The starting design is a 72-residue minibinder that lays its second and third helices against an antitoxin Xre/MbcA/ParS-like toxin-binding domain-containing protein from Verrucomicrobiota.

Target sequence: MTKVTESPATVYQATPRTIKSGPALMEWRRERGISRKLFAEMADFSERKLATYEKAMDIPEKVQRPITETVHLIQALTDLAGDSEALADWLHTPNPAFGKATPISLITAGESHQLWEMVHQLRQGTFQ

Starting design: MKLSKKEIKKELEKIAKKYLKKAKKAKSDEEFLSLVEQSVKEINEYFPSKGRSRFIFKVYNKMIREYNKNQQ

In silico complex, binder last:
């Protein structure tokens, strides 16, 4: 019935390895202030499709991988940005490191590895 | 001999202000990115590994905003 085995710190900061329930996904993103619009944009779904997935007790297997990948990228970027508003602003701001492309456009173009590279560099205390 | 936590915070704020001013005046993407790299090196001198990536990202985002204002 209840899942209270996880420590409060893990629940508060931890991102699940996989989110299989639509309501769990909705709660995960709401806790972090991530709008449905932003999540759908990053996952390359329509907002309507994401709303459908969030109502499903079981997220369809065919989209579990893209959803999980998006969840992990959001977590990594939010850890750097400090909050969802800063993340959203950064995602939609032309960035000289990406040839003035917006980070969100890199995600939709299938180039999210460039964002991961930046995450890894900043975690190491480097740039370029 | 080491700087206190309060002193480190003051130094980091000075570094941030310095690079925001420089970013405002940068005349090319190449100059801007060089300033970001320099800012990361200076910040690293004051931080152990914890927490510095968030501070670096915060300064970087502020630098982008200042630079972009100047590019219109």
């Amino acid at each position: 019935m209840t899942k209270v085995t996880e420590s409060p710190a893990t629940v508060y900061q931890a991102t699940p390895r996989t989110i299989k329930s639509g309501p769990a996904l909705m709660e995960w993103r709401r806790e972090r202030g991530i709008s449905r619009k932003l999540f759908a944009e990053m996952a390359d779904f329509s907002e309507r499709k994401l709303a459908t997935y969030e109502k499903a007790m079981d997220i369809p297997e065919k989209v579990q991988r893209p959803i999980t990948e998006t969840v992990h990228l959001i977590q990594a970027l939010t850890d750097l940005a400090g909050d969802s508003e800063a993340l959203a602003d950064w995602l939609h701001t032309p960035n000289p490191a990406f040839g003035k492309a917006t980070p969100i456009s890199l995600i939709t173009a299938g180039e999210s590895h460039q964002l991961w590279e930046m995450v890894h560099q900043l975690r190491q205390g480097t740039f370029q | 001999m080491k700087l206190s936590k309060k002193e480190i915070k003051k130094e980091l704020e000075k570094i941030a202000k310095k690079y925001l001013k420089k970013a405002k005046k940068a005349k090319s993407d190449e100059e801007f990115l060089s300033l970001v790299e320099q800012s990361v090196k200076e910040i690293n001198e004051y931080f152990p590994s914890k927490g510095r990536s968030r501070f670096i990202f915060k300064v970087y985002n502020k630098m982008i905003r200042e630079y972009n204002k100047n590019q219109q």

On binder helix 2, F32, L33, V36 and V40 cover a target patch formed by P96, A97, T126 and F127, while D29 pairs with target K100. On helix 3, F57 nestles among target L80, A81, W90 and L122, with polar contacts on either side. All structures and binding effects described here are computed rather than measured.

## Mutant 1: E37->Y

Problem: Binder E37, on helix 2, only grazes target F127. What does a tyrosine do here?

Solution: The mutant is predicted to bind more weakly and is dropped. Y37 lies against target F127 and Q128, but binder L33 loses target F127 and binder V40 loses target T126. The ring seems to gain its contacts at its neighbours' expense.

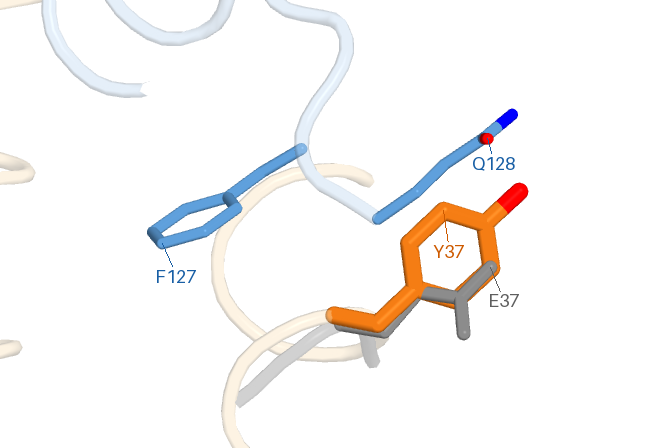
E37->Y beside target F127 and Q128, with the old side chain gray, the new one orange and target residues blue. Dashes in these pictures mark polar contacts in a single prediction; only those that persist from model to model count as bonds in the text.

## Mutant 2: S53->A

Problem: Binder S53, on helix 3, brushes target L80, L122 and R123. Does removing its hydroxyl matter?

Solution: Predicted binding is essentially unchanged, so serine stays. A53 rests on target L122, and the hydroxyl appears dispensable.

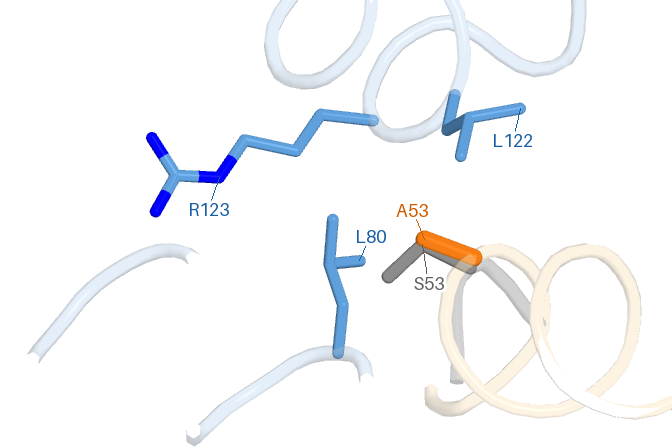
S53->A with target L80, L122 and R123.

## Mutant 3: Y60->M

Problem: On helix 3, binder Y60 hydrogen-bonds to target N95 and contacts M118 and F127. How does methionine compare?

Solution: It is predicted to strengthen binding and enters the parent sequence. Of those target contacts, M60 keeps only F127, so the contacts alone do not explain the gain. A flexible nonpolar chain may fit more comfortably than a rigid ring.

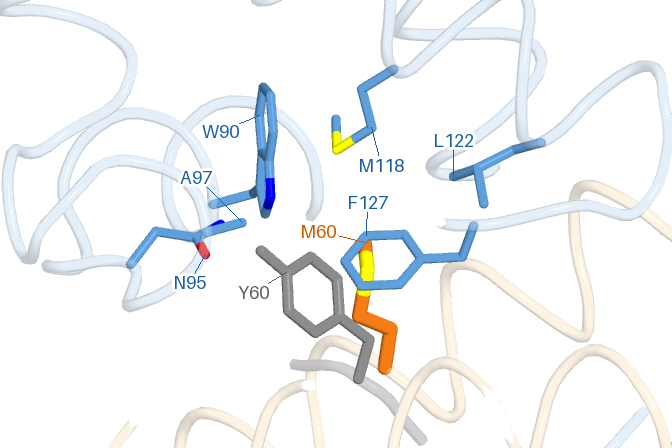
Y60->M among target residues including N95, M118 and F127.

## Mutant 4: R65->K

Problem: Binder R65, on helix 3, forms a salt bridge with target D89. What happens when lysine supplies the charge?

Solution: Predicted binding is improved, and K65 is carried forward. The salt bridge persists, leaving no obvious explanation in the contacts, though lysine's smaller charged group may suit the spacing.

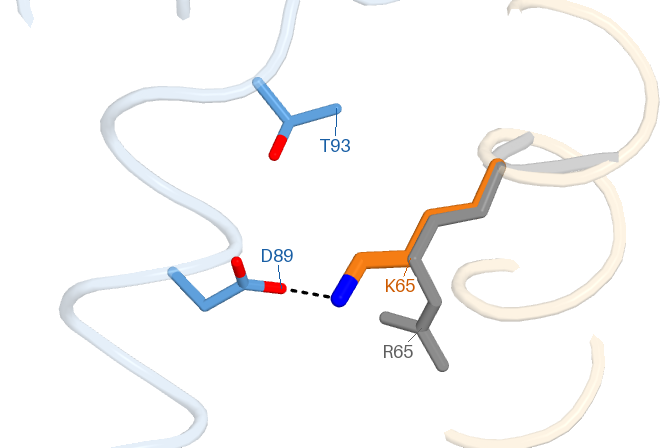
R65->K with target D89 and T93.

## Mutant 5: D29->A, F32->P, F57->Y

Problem: On binder helix 2, D29 pairs with target K100 and F32 leans on target P96. On helix 3, F57 contacts target L80, A81, W90, M118 and L122. What follows when they become alanine, proline and tyrosine?

Solution: The mutant is predicted to bind far more weakly and is discarded. It cannot be placed reliably on the target. A lost salt bridge, a proline in a helix and a hydroxyl in a nonpolar pocket are all plausible causes, but this mutant cannot separate them.

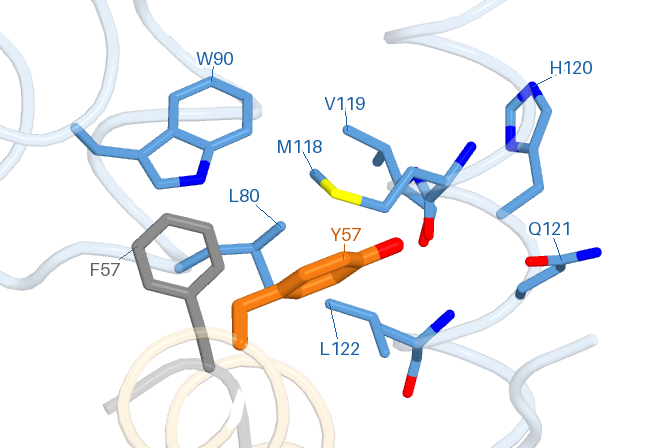
F57->Y laid onto the parent's pose, near target L80, W90, M118 and L122.

## Mutant 6: I56->A

Problem: Binder I56, on helix 3, lightly touches target L122 and G125. What does trimming it to alanine do?

Solution: Predicted binding stays about level, and isoleucine remains. A56 still grazes target L122, while binder V40 gains contact with target L122 and G125, perhaps compensating for the missing bulk.

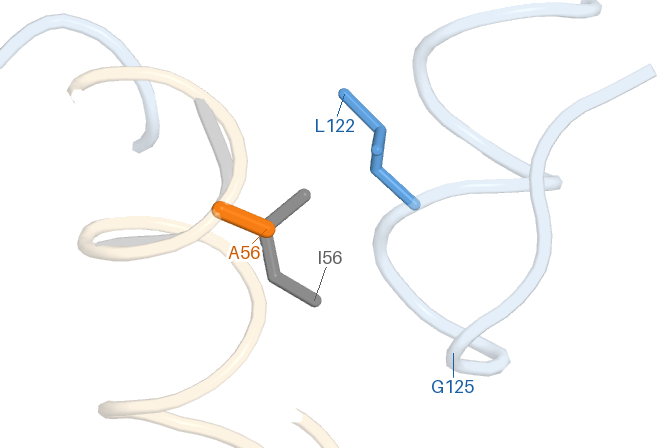
I56->A with target L122 and G125.

## Mutant 7: I64->M

Problem: Binder I64, on helix 3, sits against target P96. How does the longer methionine fare?

Solution: It is predicted to impair binding and is not kept. M64 reaches target T93, N95 and P96, and binder M60 gains target L122. These added contacts do not explain the loss; possibly the more rigid isoleucine fits at less cost.

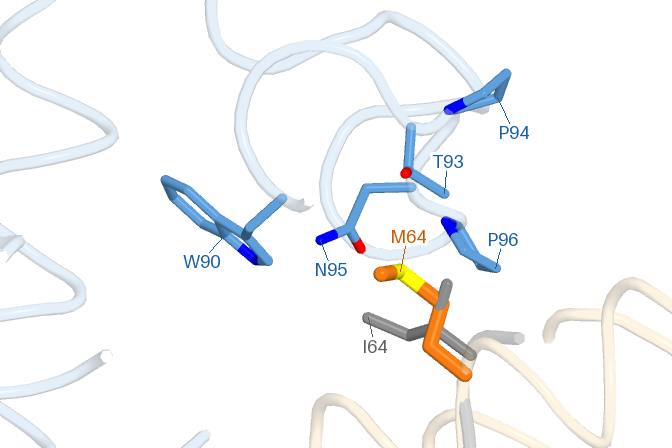
I64->M near target T93, N95 and P96.

## Mutant 8: V40->Y

Problem: On helix 2, binder V40 contacts target T126 and F127. What comes of a much larger tyrosine?

Solution: Predicted binding is reduced, so valine stays. Y40 hydrogen-bonds to the target's Q121 backbone and meets L122, G125 and F127, but binder L33 loses target F127. The bulk probably disturbs the packing along this helix.

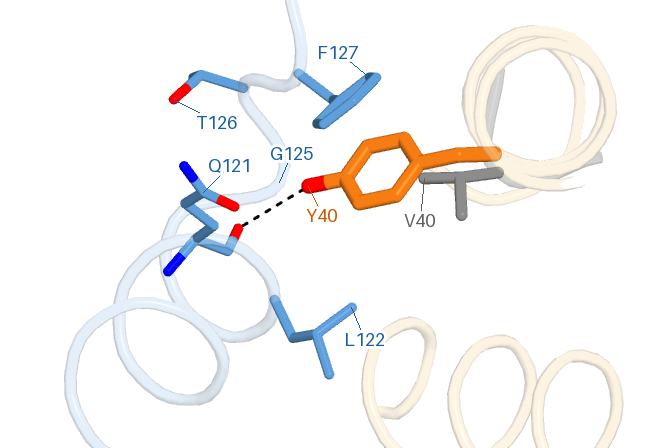
V40->Y with target Q121, L122, G125, T126 and F127.

## Mutant 9: D29->P

Problem: Binder D29, early in helix 2, makes a salt bridge with target K100. What does proline do in its place?

Solution: The mutation is predicted to weaken binding greatly and is rejected. No dependable bound arrangement emerges. Both mutants lacking D29 fare badly, consistent with an important salt bridge, although proline may also distort the backbone.

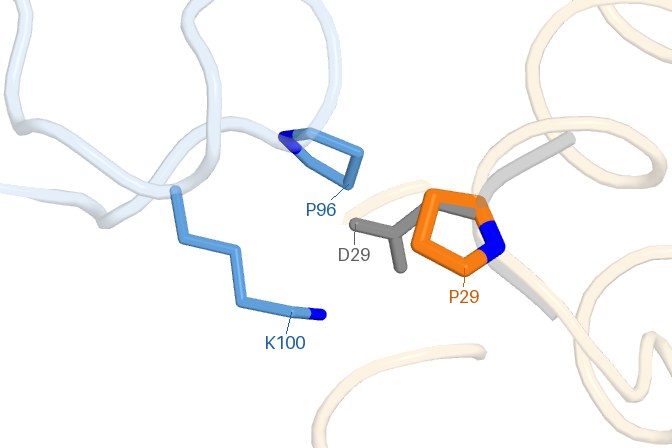
D29->P laid onto the parent's pose, with target P96 and K100.

## Mutant 10: E37->L

Problem: In the current parent sequence, E37 rests against target F127. How does nonpolar leucine compare beside that ring?

Solution: The mutant is predicted to bind more weakly, and glutamate stays. L37 contacts target F127, but binder L33 and V36 lose that ring, and binder V40 loses target T126. As with tyrosine, a hydrophobic residue here appears to compete with its neighbours.

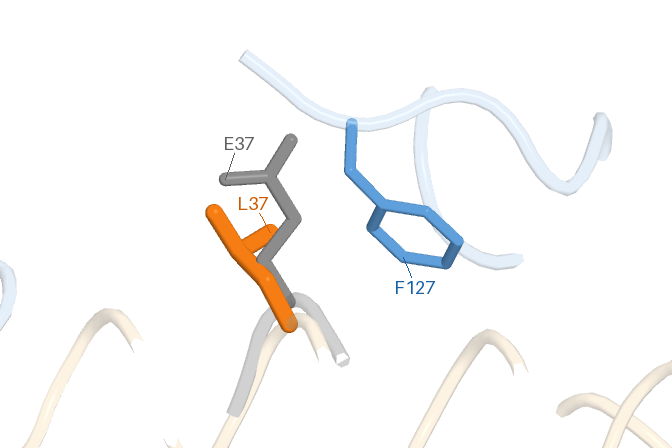
E37->L beside target F127.

## Mutant 11: K22->L, N44->A, N61->H

Problem: Binder K22, on helix 1, has no lasting target contact. N44, on helix 2, touches target G125 and hydrogen-bonds to its backbone, while N61, on helix 3, now only skims target D89 and W90. What do leucine, alanine and histidine do together?

Solution: They are predicted to improve binding, and all join the parent sequence. L22 stays off the interface, A44 grazes target G125, and H61 hydrogen-bonds to target D89 while lying against W90 and T93. Histidine's polar ring plausibly suits this mixed surface, but no mutation is tested alone, so the credit belongs to the set.

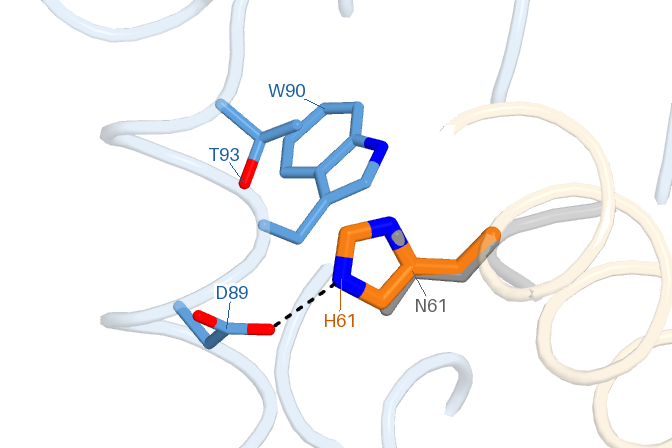
N61->H with target D89, W90 and T93.

## Mutant 12: R54->K

Problem: Binder R54, on helix 3, hydrogen-bonds to the target's D79 backbone and contacts G82. What changes with lysine?

Solution: Predicted binding is about the same, and arginine is retained. K54 merely brushes target D79, L80 and G82, suggesting that the hydrogen bond is dispensable, at least while the charge remains.

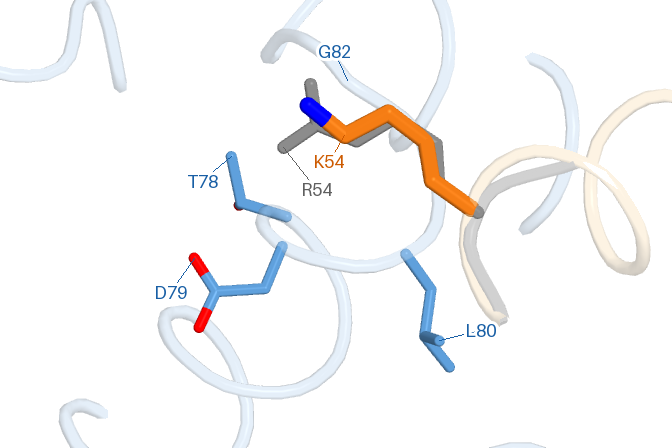
R54->K with target T78, D79, L80 and G82.

## Mutant 13: E66->L

Problem: Binder E66, on helix 3, makes no consistent target contact. Does leucine make a difference?

Solution: The mutation leaves predicted binding essentially unchanged and is not adopted. L66 does not engage the target either, which likely explains the result.

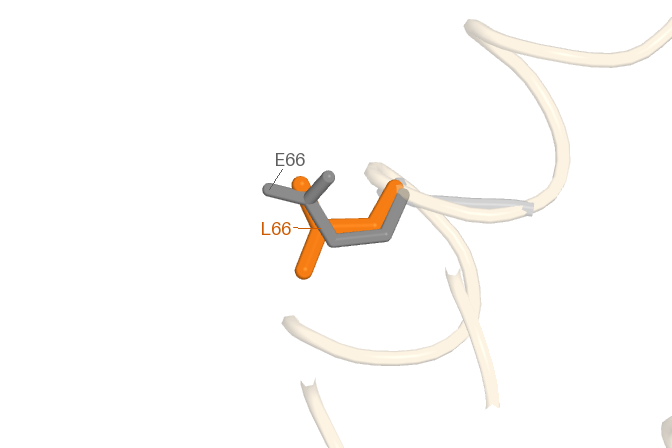
E66->L, with no target residue close enough to draw.

## Mutant 14: H61->F

Problem: Binder H61 hydrogen-bonds to target D89 and contacts W90 and T93. How does a purely nonpolar ring compare?

Solution: Predicted binding is sharply reduced, so histidine stays. The binder adopts a different pose, with F61 against target A81, A86, L87 and W90. Unable to hydrogen-bond to target D89, the ring may favor a greasier site at the expense of the original arrangement.

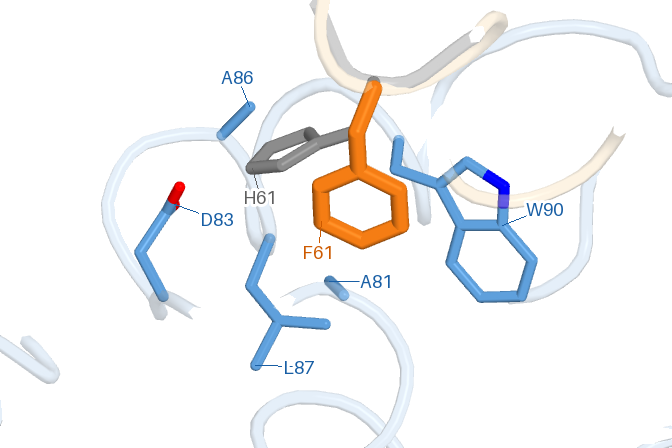
H61->F with the parent laid onto the mutant's pose, near target A81, A86, L87 and W90.

## Mutant 15: S53->A

Problem: Binder S53 now sits against target L122. What does alanine do in this updated parent sequence?

Solution: Again predicted binding hardly moves, and serine remains. A53 contacts target L122 and R123, so either small side chain seems to fit.

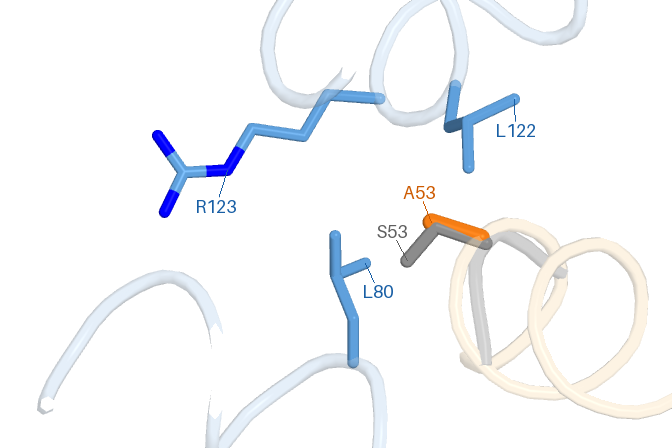
S53->A beside target L80, L122 and R123.

## Mutant 16: I43->V

Problem: Binder I43, on helix 2, has no stable contact with the target. What does shortening it to valine do?

Solution: Predicted binding is effectively unchanged, and the parent sequence stands. V43 also stays off the interface, and the fold presumably tolerates this conservative mutation.

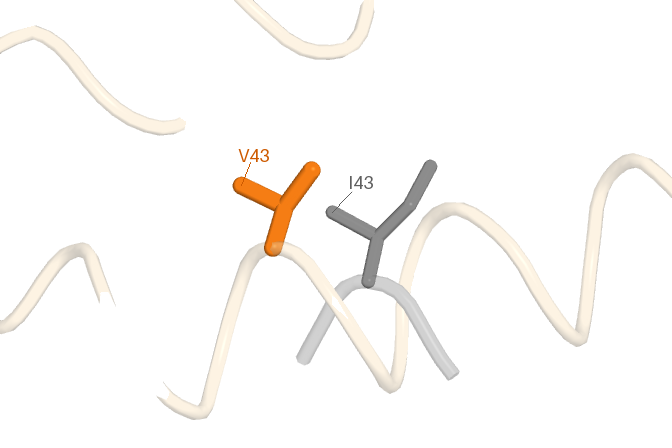
I43->V, with no target residue near enough to show.

## Mutant 17: L33->E

Problem: On helix 2, binder L33 contacts target P96, A97 and F127. How does glutamate fare here?

Solution: It is predicted to weaken binding and is dropped. E33 only skims target P96 and A97, and binder V40 loses target T126, although binder H61 adds packing against target D89. A charge probably suits this nonpolar patch poorly.

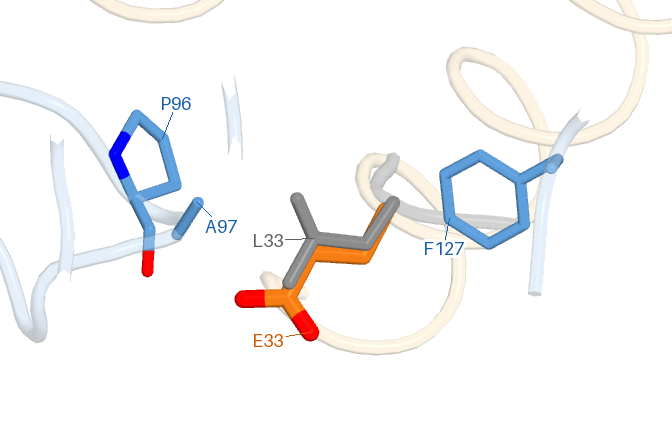
L33->E with target P96, A97 and F127.

## Mutant 18: F32->Y, R52->E, R54->L

Problem: Binder F32 leans on target P96. On helix 3, R52 touches target G125, and R54 hydrogen-bonds to the target's D79 backbone and contacts G82. What happens with tyrosine, glutamate and leucine in their places?

Solution: The combination is predicted to impair binding severely and is discarded. Y32 keeps target P96, E52 loses steady contact, and L54 meets target D79 and L80. The binder shifts, its L33 and E37 losing target F127 and its V40 losing target T126. Removing positive charge from helix 3 may contribute, but the mutations cannot be judged separately.

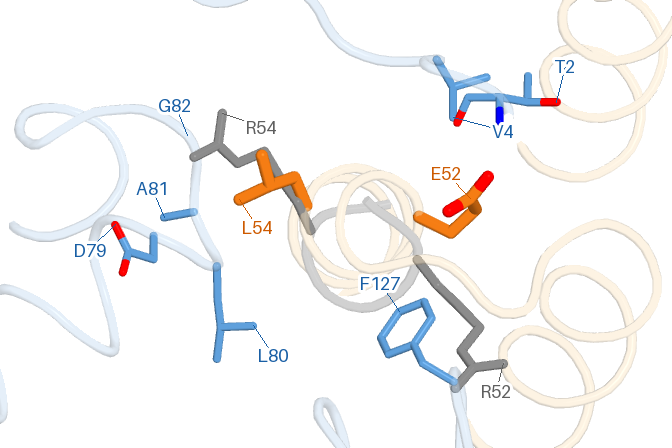
R54->L and R52->E, with target residues including D79, L80, G82 and F127.

## Mutant 19: R52->F

Problem: Binder R52 lies against target G125, in a loop. What does phenylalanine do here?

Solution: The mutant is predicted to bind more weakly, so arginine stays. F52 still touches target G125, and the contacts offer no explanation. The loop's polar backbone may prefer a flexible, positively charged neighbour.

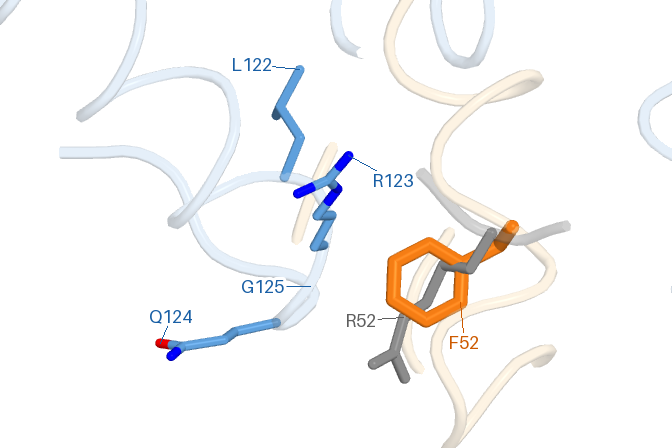
R52->F with target L122, R123, Q124 and G125.

## What the target wants

The best design overall is mutant 11, which carries K22->L, N44->A, Y60->M, N61->H and R65->K. It is predicted to bind far more tightly than the starting design, and its interface is modelled with confidence.

Final design: MKLSKKEIKKELEKIAKKYLKLAKKAKSDEEFLSLVEQSVKEIAEYFPSKGRSRFIFKVMHKMIKEYNKNQQ

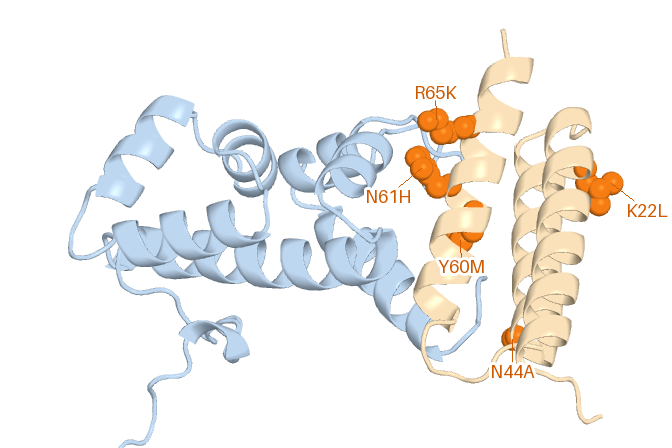
The final complex, with the target pale blue, the binder pale orange and side chains that differ from the start as orange spheres.

The predictions favor a closely fitted nonpolar face. Binder F32, L33, V36, V40, M60, I64 and Y67 cover the target loops around P96 and F127, with methionine preferred to tyrosine at 60 and isoleucine to methionine at 64. Binder F57 fills the pocket around target L80, W90 and L122, though it is never mutated alone.

Around that face, they favor matched polar partners: aspartate at binder position 29 for target K100, histidine at 61 and lysine at 65 for target D89, and arginine at 52 beside target G125. Binder positions 43, 53, 56 and 66 tolerate the mutations tried, and 54 accepts lysine.

They disfavor proline at binder position 29, a negative charge at 33, large hydrophobic residues at 37, tyrosine at 40, and phenylalanine at 52 or 61. Extra contacts alone do not ensure tighter predicted binding, especially when they cost the existing packing around target F127.